The target is a DUF2188 domain-containing protein from Streptomyces.

Target sequence: MFGKKKRAVDAYDLEVTLRGKDGKTFTERASALDVDGCGQDGVAGAVAKEALERNPGAKHVRTVSKRTGNRGDR

Starting nanobody, numbered sequentially rather than by an antibody scheme: QVQLQESGGGLVQAGGSLRLSCKASGIILRDYRTTWYRQAPGKERELVALIVGNVAINTVDSVKGRFTISRDNVQNTVYLEMNNLKPEDTAVYYCNARRRGSDDDYWGQGTQVTVSS

A model of the two together, with the target as the first chain:
């Protein structure tokens, strides 16, 4: 049987806390897969950067990340 | 000339699966932030998932654990694997490619996904 072998990748749940233009803090949740092994800090940085891009004028307060497992193609 | 071509949509029953493809020509998707958006009739376009560099990100709670974005650099194609589909996932799905620090903003024509109950 011919098929593509899937590679396992680390999975994370993340919470990014931002401060909006109005001075109020808020949290956005995300999940992420580390497709090419950039590590937990690399994943957290990428997720926070994308959260900031979705929220113009916001400032980063913190990112909390937790490895949730190892996924095949996830 | 840059083209993004979506495929893989169609009619599927609730609980089913589809894999959408976004094949690019004229650019190398590895260098781009590639995003799947969806838009249902009468609703605003919604960001579903994106892949940038080595990270695939889901930000919509209702699709968490069901949708997975991935990239095949050899085929220059980004995928959206959609499992356990629900009628509320019915929409036109669009592929978008952008690069930071650039005016590049490329869109495909969209592919319809219809999930019946």
């Amino acid at each position: 049987m011919f098929g593509k072998k899937k590679r396992a990748v680390d999975a994370y749940d993340l919470e990014v806390t931002l401060r909006g233009k109005d001075g109020k803090t808020f949290t956005e949740r995300a999940s992420a897969l580390d497709v090419d092994g950039c590590g937990q800090d690399g994943v957290a940085g990428a997720v926070a950067k994308e959260a900031l891009e979705r929220n113009p004028g916001a400032k980063h307060v913190r990112t909390v990340s937790k490895r949730t497992g190892n996924r095949g193609d996830r | 000339q840059v083209q993004l071509q979506e495929s893989g949509g169609g009619l599927v029953q609730a609980g089913g699966s589809l894999r959408l493809s976004c094949k690019a020509s004229g650019i190398i998707l590895r260098d781009y932030r590639t995003t799947w958006y969806r838009q249902a009739p009468g609703k605003e376009r919604e960001l579903v998932a994106l892949i940038v560099g080595n990270v695939a990100i889901n930000t919509v709670d209702s699709v968490k654990g069901r949708f997975t974005i991935s990239r095949d650099n050899v085929q220059n194609t980004v995928y959206l694997e959609m499992n356990n589909l629900k009628p509320e996932d019915t929409a036109v799905y669009y592929c978008n490619a952008r690069r930071r620090g650039s005016d590049d903003d490329y869109w495909g024509q969209g592919t319809q996904v219809t999930v019946s109950s």

All structures and outcomes here are computed, not measured, with each edit judged from a predicted interface.

## Trial 1: Arg33Leu + Ile57Glu

Arg33Leu + Ile57Glu is predicted to be severely damaging relative to the starting design, which is the first parent. In the parent, Arg33 of CDR1 forms salt bridges with target Glu50 and Glu53, while Ile57 of CDR2 rests against target Val47 and Glu50. The variant cannot be placed reliably on the target. Removing a positive charge and adding a negative one probably both suit this acidic helix poorly, although their effects are not separated.

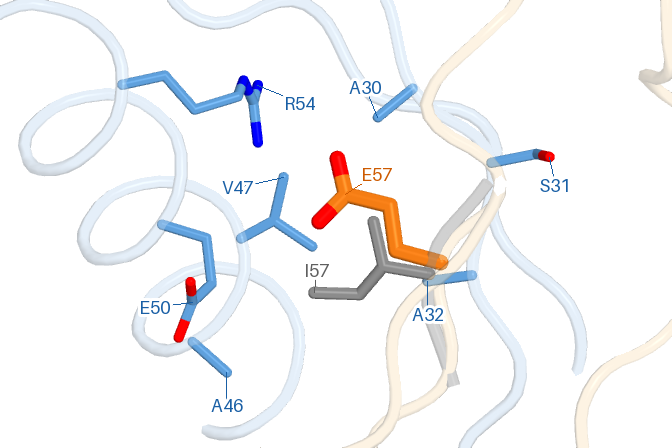
Ile57Glu, laid onto the parent's pose near target Val47 and Glu50, with the old side chain gray, the new one orange and target residues blue. The close-ups each come from a single predicted structure, whose polar contacts are dashed; a bond that most other predictions lack is treated as absent in the text.

## Trial 2: Ala56Asp + Arg100Tyr

With Ala56Asp + Arg100Tyr, predicted binding is much weaker. The parent's Ala56 makes a backbone hydrogen bond with target Leu33. Arg100, in CDR3, pairs with target Glu53 while lying against the like-charged target Lys49. No dependable pose emerges for the variant. Tyrosine gives up the salt bridge and aspartate brings charge to a hydrophobic neighbor, so either could be responsible.

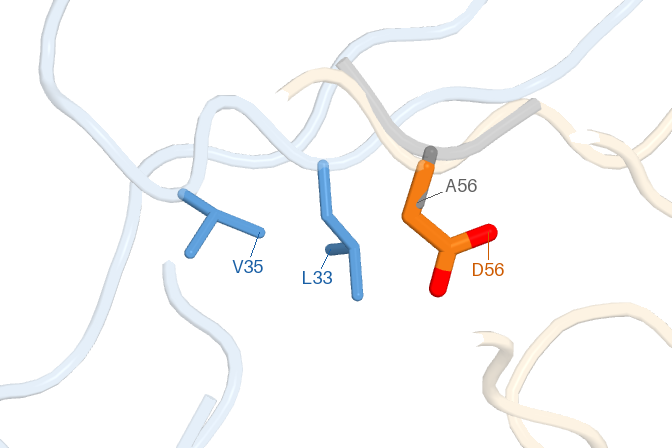
Ala56Asp beside target Leu33 and Val35.

## Trial 3: Thr59Asn

Thr59Asn is predicted to be damaging. This CDR2 threonine only grazes target Arg29, Ala30 and Arg54, and asparagine keeps just the marginal contact with Arg29. Elsewhere, binder Leu47 now meets target Arg54 and binder Val60 meets target Arg29 and Ala30, but framework Lys64 loses its salt bridge to target Asp13. Thr59 may therefore matter for how it positions its neighbors.

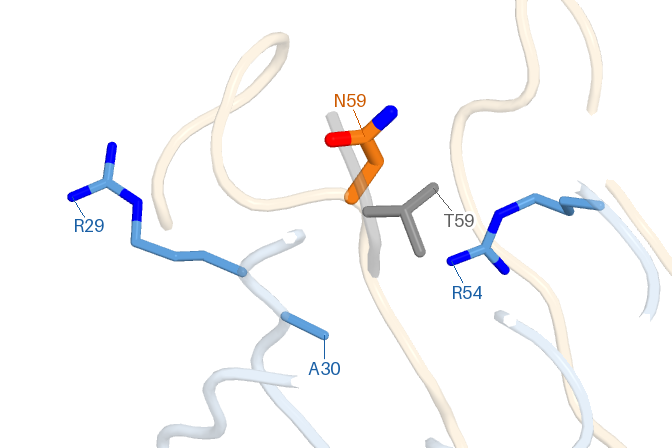
Thr59Asn with target Arg29, Ala30 and Arg54.

## Trial 4: Leu50Val + Ile51Val

Leu50Val + Ile51Val weakens predicted binding. Both edits shorten CDR2 side chains: Leu50 lies against target Glu50 in the parent, whereas Ile51 has no consistent target contact. The variant's placement is uncertain. Valine may fall short of the target helix at position 50, or support the loop less well at position 51.

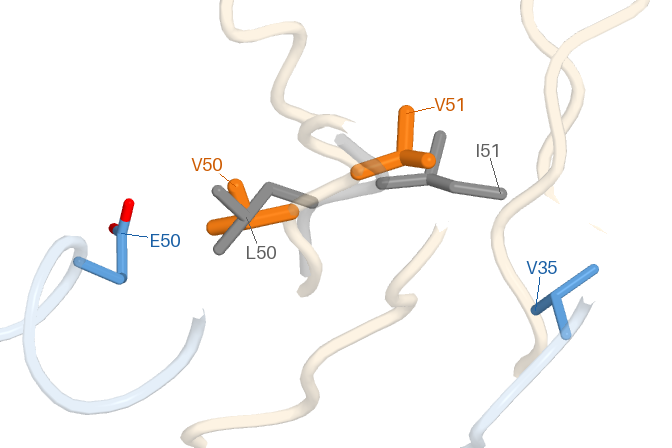
Leu50Val + Ile51Val with target Val35 and Glu50.

## Trial 5: Leu50Arg

Leu50Arg is predicted to be highly damaging. Since the leucine touches target Glu50, arginine might seem to offer a salt bridge, yet no convincing complex results. One possible reason is that binder Arg33 already engages this glutamate, and another long cation would crowd and repel it.

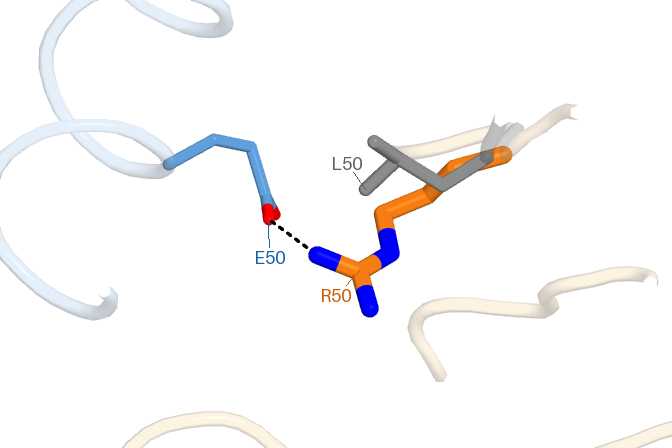
Leu50Arg next to target Glu50.

## Trial 6: Ile57Trp

Ile57Trp gives weaker predicted binding. Isoleucine fits against target Val47 and Glu50, whereas the tryptophan variant has no well-defined pose. Both side chains are hydrophobic, which suggests that shape also matters: a broad, rigid indole may not fit where a compact aliphatic group does.

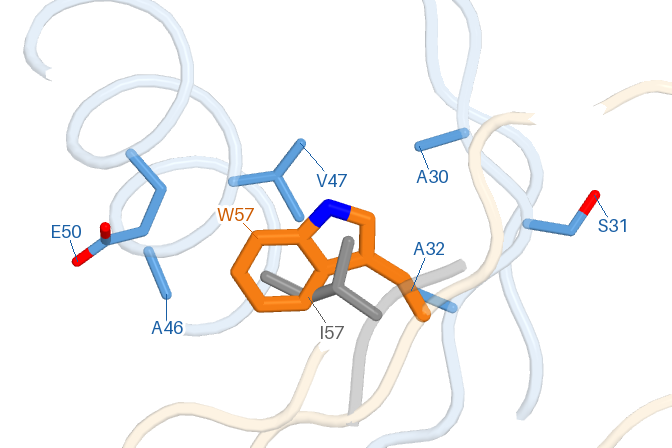
Ile57Trp among target Ala32, Ala46, Val47 and Glu50.

## Trial 7: Val55Pro + Asn58Asp

For Val55Pro + Asn58Asp, predicted binding is far weaker. In the parent's CDR2, Val55 nestles against target Val43 and Ala46, and the Asn58 backbone hydrogen-bonds to that of target Ser31. The variant's contacts cannot be assigned with confidence. Proline could distort a segment that pairs with a target strand, and aspartate adds a charge that may be unwelcome.

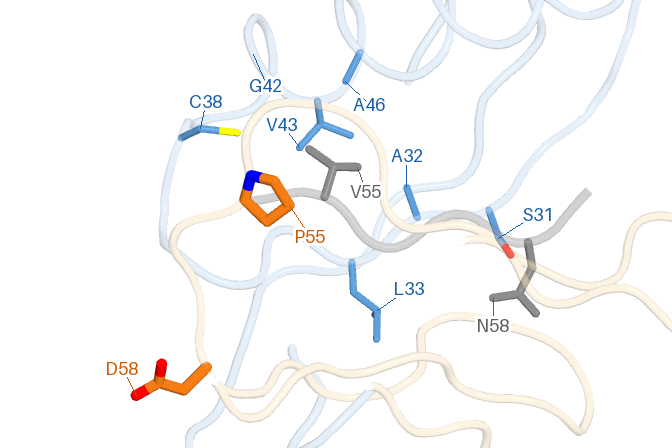
Val55Pro + Asn58Asp, laid onto the parent's pose, with target Ser31, Val43 and Ala46.

## Trial 8: Val55Ala

Val55Ala alone is predicted to be severely damaging. Alanine lacks the methyl branches with which valine reaches target Val43 and Ala46, and the complex is no longer modelled reliably. So large an effect from so small a change suggests that filling this hydrophobic patch helps anchor the binder.

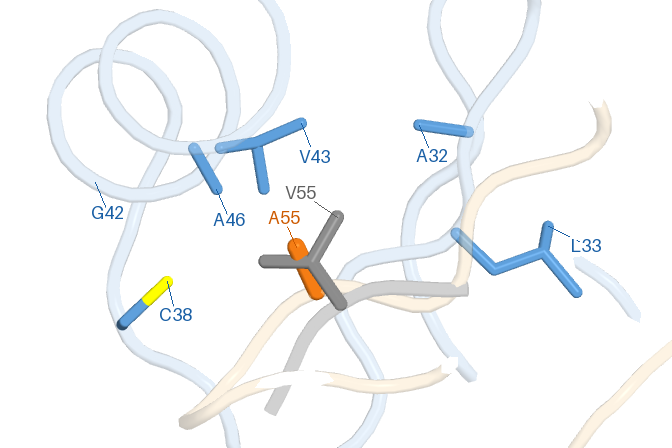
Val55Ala facing target Cys38, Val43 and Ala46.

## Trial 9: Ala56Trp + Ile57Thr

Ala56Trp + Ile57Thr greatly weakens predicted binding. The parent pairs the Ala56 backbone with target Leu33 and sets Ile57 against target Val47 and Glu50, but the variant finds no trustworthy pose. Tryptophan may be too bulky beside the strand, or threonine too small and polar for the helix surface.

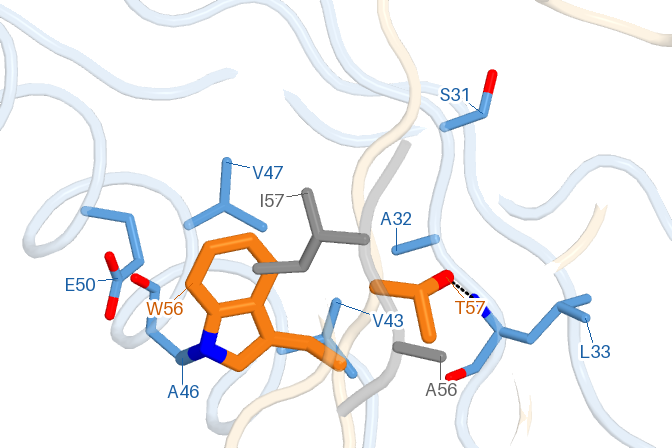
Ala56Trp + Ile57Thr with target Leu33, Val47 and Glu50.

## Trial 10: Asn54Gly

Asn54Gly is predicted to be advantageous. Asn54, in CDR2, makes a backbone hydrogen bond with target Val35 and leans on target Asp36. Glycine keeps the bond to Val35 and also bonds backbone to backbone with Asp36. Having no side chain, it can adopt angles that other residues resist, which plausibly lets the pairing extend along this target loop. This variant becomes the parent.

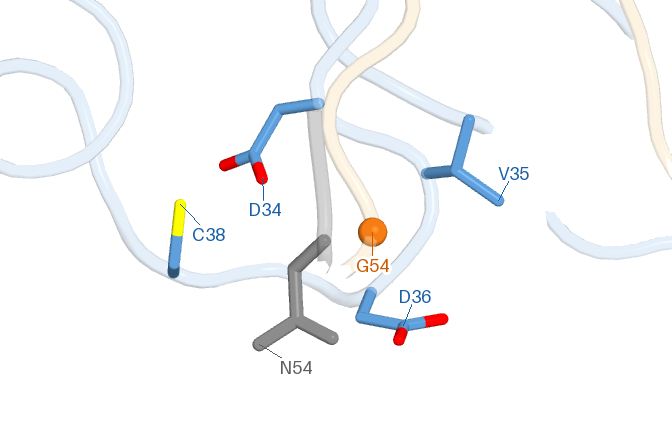
Asn54Gly beside target Asp34, Val35 and Asp36.

## Trial 11: Ile51Met + Gly54Phe

Ile51Met + Gly54Phe makes predicted binding much weaker than the new parent's. There, Ile51 brushes target Val35, and Gly54 pairs with the backbone of target Val35 and Asp36. The variant cannot be positioned with confidence. Phenylalanine would remove glycine's flexibility and add bulk, though methionine may share the blame.

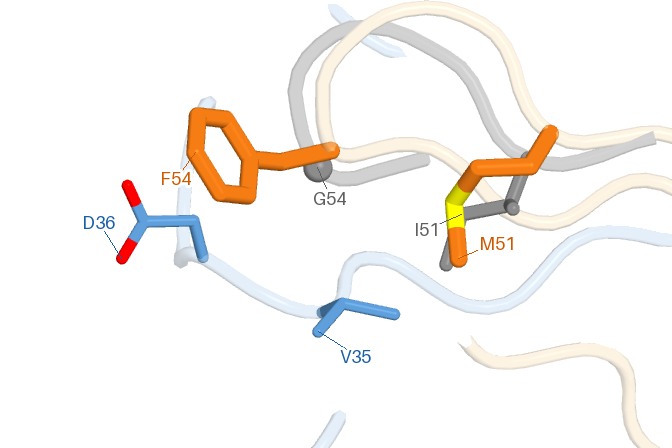
Ile51Met + Gly54Phe near target Val35 and Asp36.

## Trial 12: Ile51Asn

Ile51Asn is predicted to be damaging. The isoleucine's faint contact with target Val35 gives way to no consistent contact, a loss that hardly explains the result. This position usually faces a nanobody's core, so a polar residue may unsettle CDR2 from within.

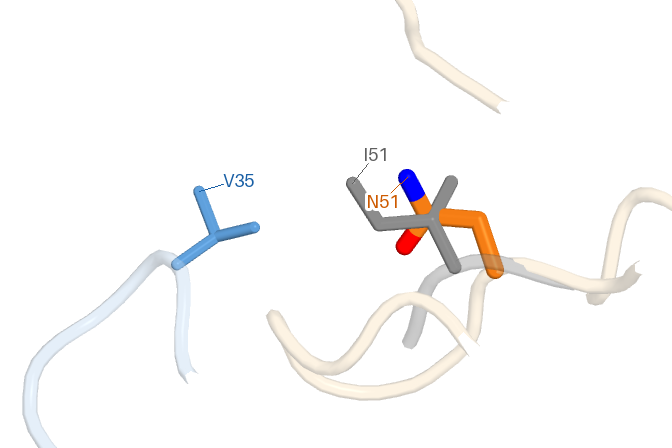
Ile51Asn with target Val35.

## Trial 13: Arg33Asn + Thr59Gln

With Arg33Asn + Thr59Gln, predicted binding falls sharply. Arg33, which in this parent forms a salt bridge only with target Glu50, becomes an asparagine with no lasting target contact. Gln59 hydrogen-bonds to target Arg54, where threonine merely skimmed target Arg29 and Ala30, and binder Lys64 gains contact with target Ser31. The lost charge pair is a likely cost, but Gln59 may be harmful too.

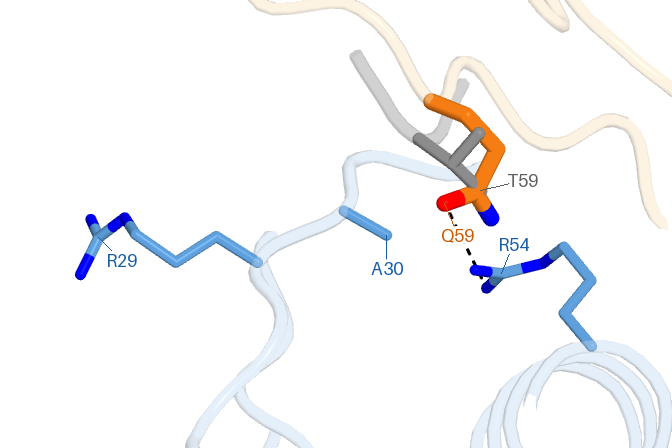
Thr59Gln with target Arg29, Ala30 and Arg54.

## Trial 14: Arg33Lys + Val55Ile

With Arg33Lys + Val55Ile, predicted binding is stronger. Lys33 lies along target Glu50 and forms salt bridges with both it and target Glu53, where the parent's arginine reaches only Glu50. At binder position 55, contact shifts from target Val43 and Ala46 to Cys38 and Val43. Each edit keeps its chemical class while apparently adjusting the fit, and neither can be credited alone. Both are carried into the new parent.

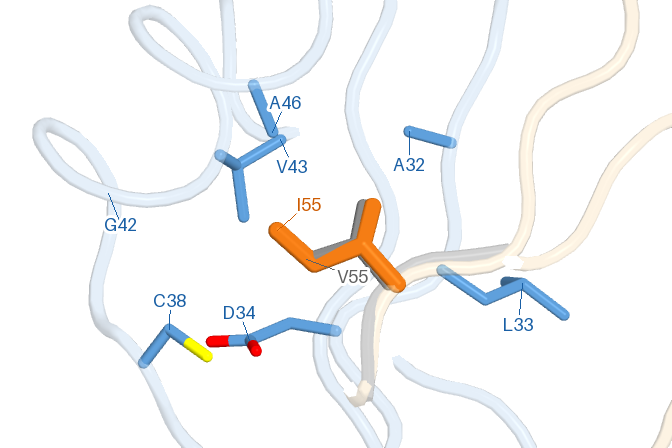
Val55Ile among target Cys38, Val43 and Ala46.

## Trial 15: Val52Phe + Thr59Val

Val52Phe + Thr59Val is predicted to be highly damaging. Val52 of CDR2 sits against target Glu50, but phenylalanine finds no stable contact, perhaps because its ring does not fit there. Val59 presses on target Arg54, which threonine only grazed, and binder Asp61 gains contact with target Arg29. These additions do not rescue the pair.

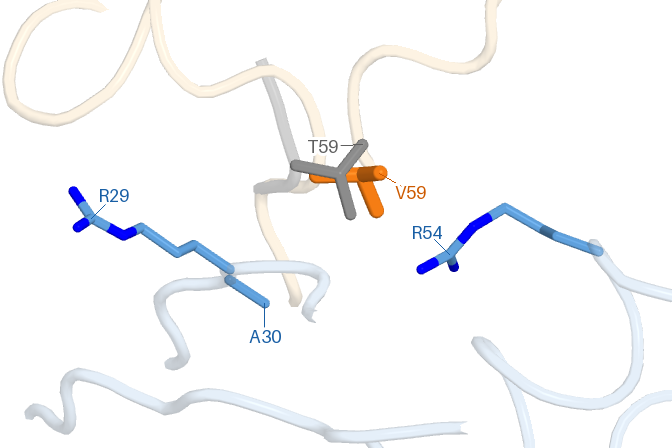
Thr59Val near target Arg29, Ala30 and Arg54.

## Trial 16: Leu50Asn + Ile55Val

Leu50Asn + Ile55Val weakens predicted binding. Asn50 hydrogen-bonds to target Glu50 in place of leucine's packing. Val55 returns to target Val43 and Ala46, giving up Cys38, and binder Ile57 regains contact with target Glu50. The hydrogen bond may be a poor exchange for nonpolar contact, or the shorter valine may fill its site less well.

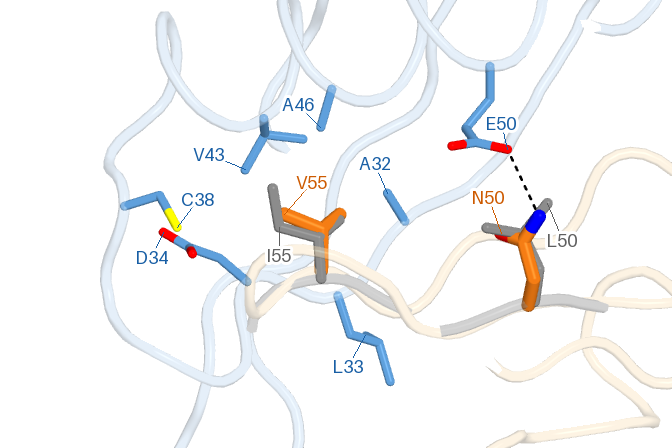
Leu50Asn + Ile55Val with target Cys38, Val43, Ala46 and Glu50.

## Trial 17: Ala56Val + Thr59Gln

Ala56Val + Thr59Gln is predicted to be severely damaging. Val56 keeps alanine's backbone bond to target Leu33 and adds packing against it, while Gln59 turns a glancing contact with target Arg54 into a hydrogen bond. However, binder Val52 loses touch with target Glu50. This hints at a shifted interface, although the contacts do not account well for so large a decline.

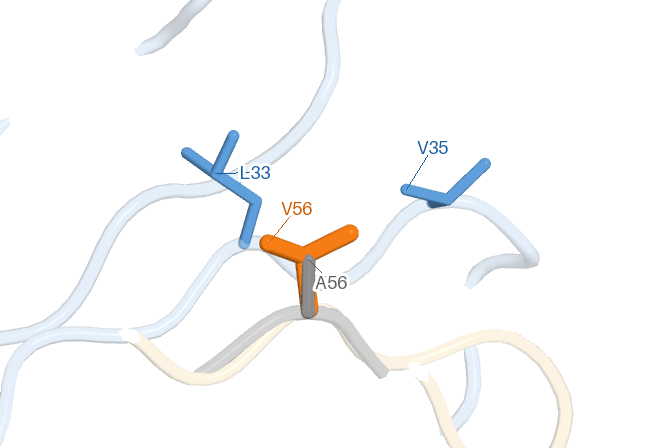
Ala56Val beside target Leu33 and Val35.

## Trial 18: Leu50Asn + Thr59Ile

Leu50Asn + Thr59Ile leaves predicted binding far weaker. Asn50 again trades packing for a hydrogen bond to target Glu50, and Ile59 rests on target Arg54, which threonine scarcely reaches. The decline exceeds that in trial 16, which shares Leu50Asn. That casts suspicion on Thr59Ile, though neither edit is tested alone.

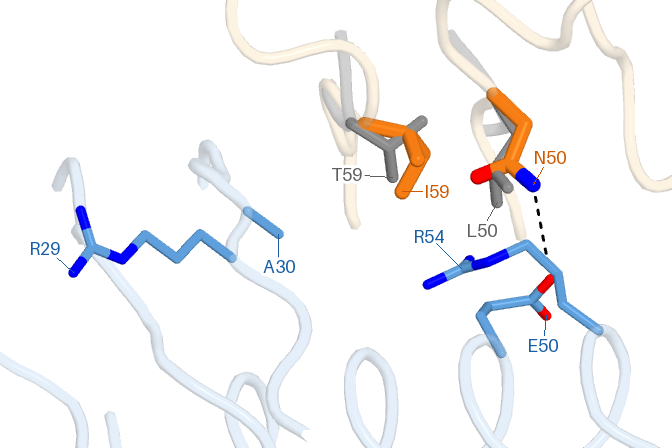
Leu50Asn + Thr59Ile with target Arg29, Ala30, Glu50 and Arg54.

## Trial 19: Gly54Tyr + Asn58Ile

Gly54Tyr + Asn58Ile is predicted to be damaging. Tyr54 lies against target Val35 and Asp36 and retains the backbone bond to Val35, but loses glycine's bond to Asp36. Ile58 preserves the backbone bond to target Ser31. Binder Lys64 gains contact with that serine, while binder Val52 parts from target Glu50. The shortened pairing is consistent with the benefit of glycine in trial 10, although Ile58 may also contribute.

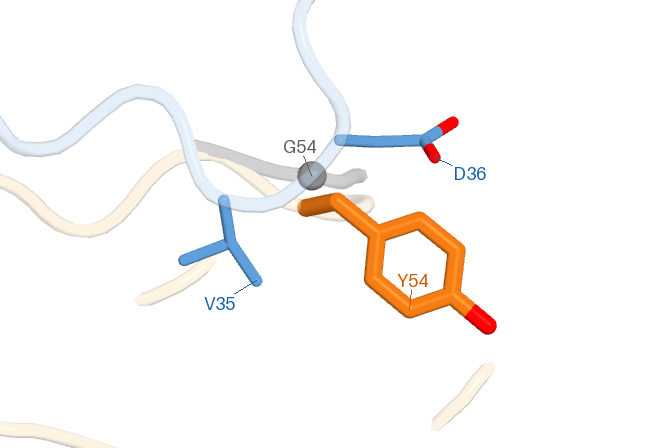
Gly54Tyr beside target Val35 and Asp36.

## What this target wants from a binder

The best design is that of trial 14, carrying Arg33Lys + Asn54Gly + Val55Ile. Its interface is modelled with confidence, and its predicted binding is much stronger than that of the starting nanobody.

Final sequence: QVQLQESGGGLVQAGGSLRLSCKASGIILRDYKTTWYRQAPGKERELVALIVGGIAINTVDSVKGRFTISRDNVQNTVYLEMNNLKPEDTAVYYCNARRRGSDDDYWGQGTQVTVSS

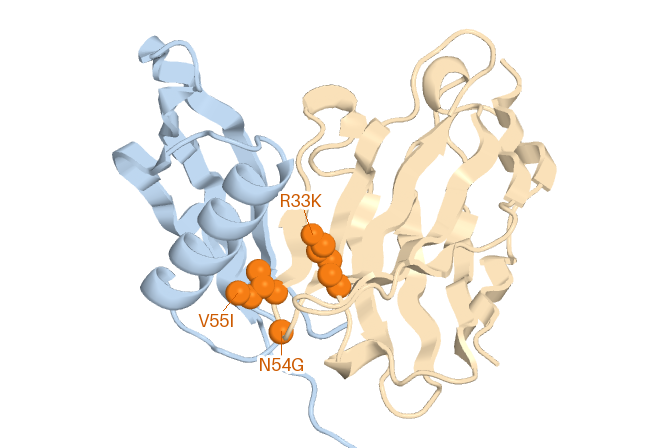
The final complex, with the target pale blue, the binder pale orange and the side chains changed from the start as orange spheres.

The predictions favor a CDR2 that pairs backbone to backbone with the target: binder Asn58 with target Ser31, binder Ala56 with target Leu33, and binder Gly54 with target Val35 and Asp36. Glycine at position 54 is the only edit that helps when tested alone. Between these residues, binder positions 55 and 57 favor branched aliphatic side chains, with Ile55 against target Cys38 and Val43, and Ile57 against target Val47.

At the target helix, the predictions favor a positive residue at binder position 33, lysine in the best design, facing target Glu50 and Glu53. Medium-sized nonpolar residues, binder Leu50 and Val52, cover the same target Glu50. Further salt bridges join binder Arg100 to target Glu53 and binder Lys64 to target Asp13, though their contributions are not isolated. Binder Ile51 and Thr59 are best retained despite their marginal contacts, since every variant that alters either has weaker predicted binding.

Single edits argue against alanine at binder position 55, tryptophan at 57 and arginine at 50. Paired edits argue, less firmly, against neutralizing position 33, adding acidic residues at 56 to 58, or placing aromatic rings at 52, 54 or 56. An added contact is not sufficient: each variant that engages target Arg54 more closely from binder position 59 has much weaker predicted binding.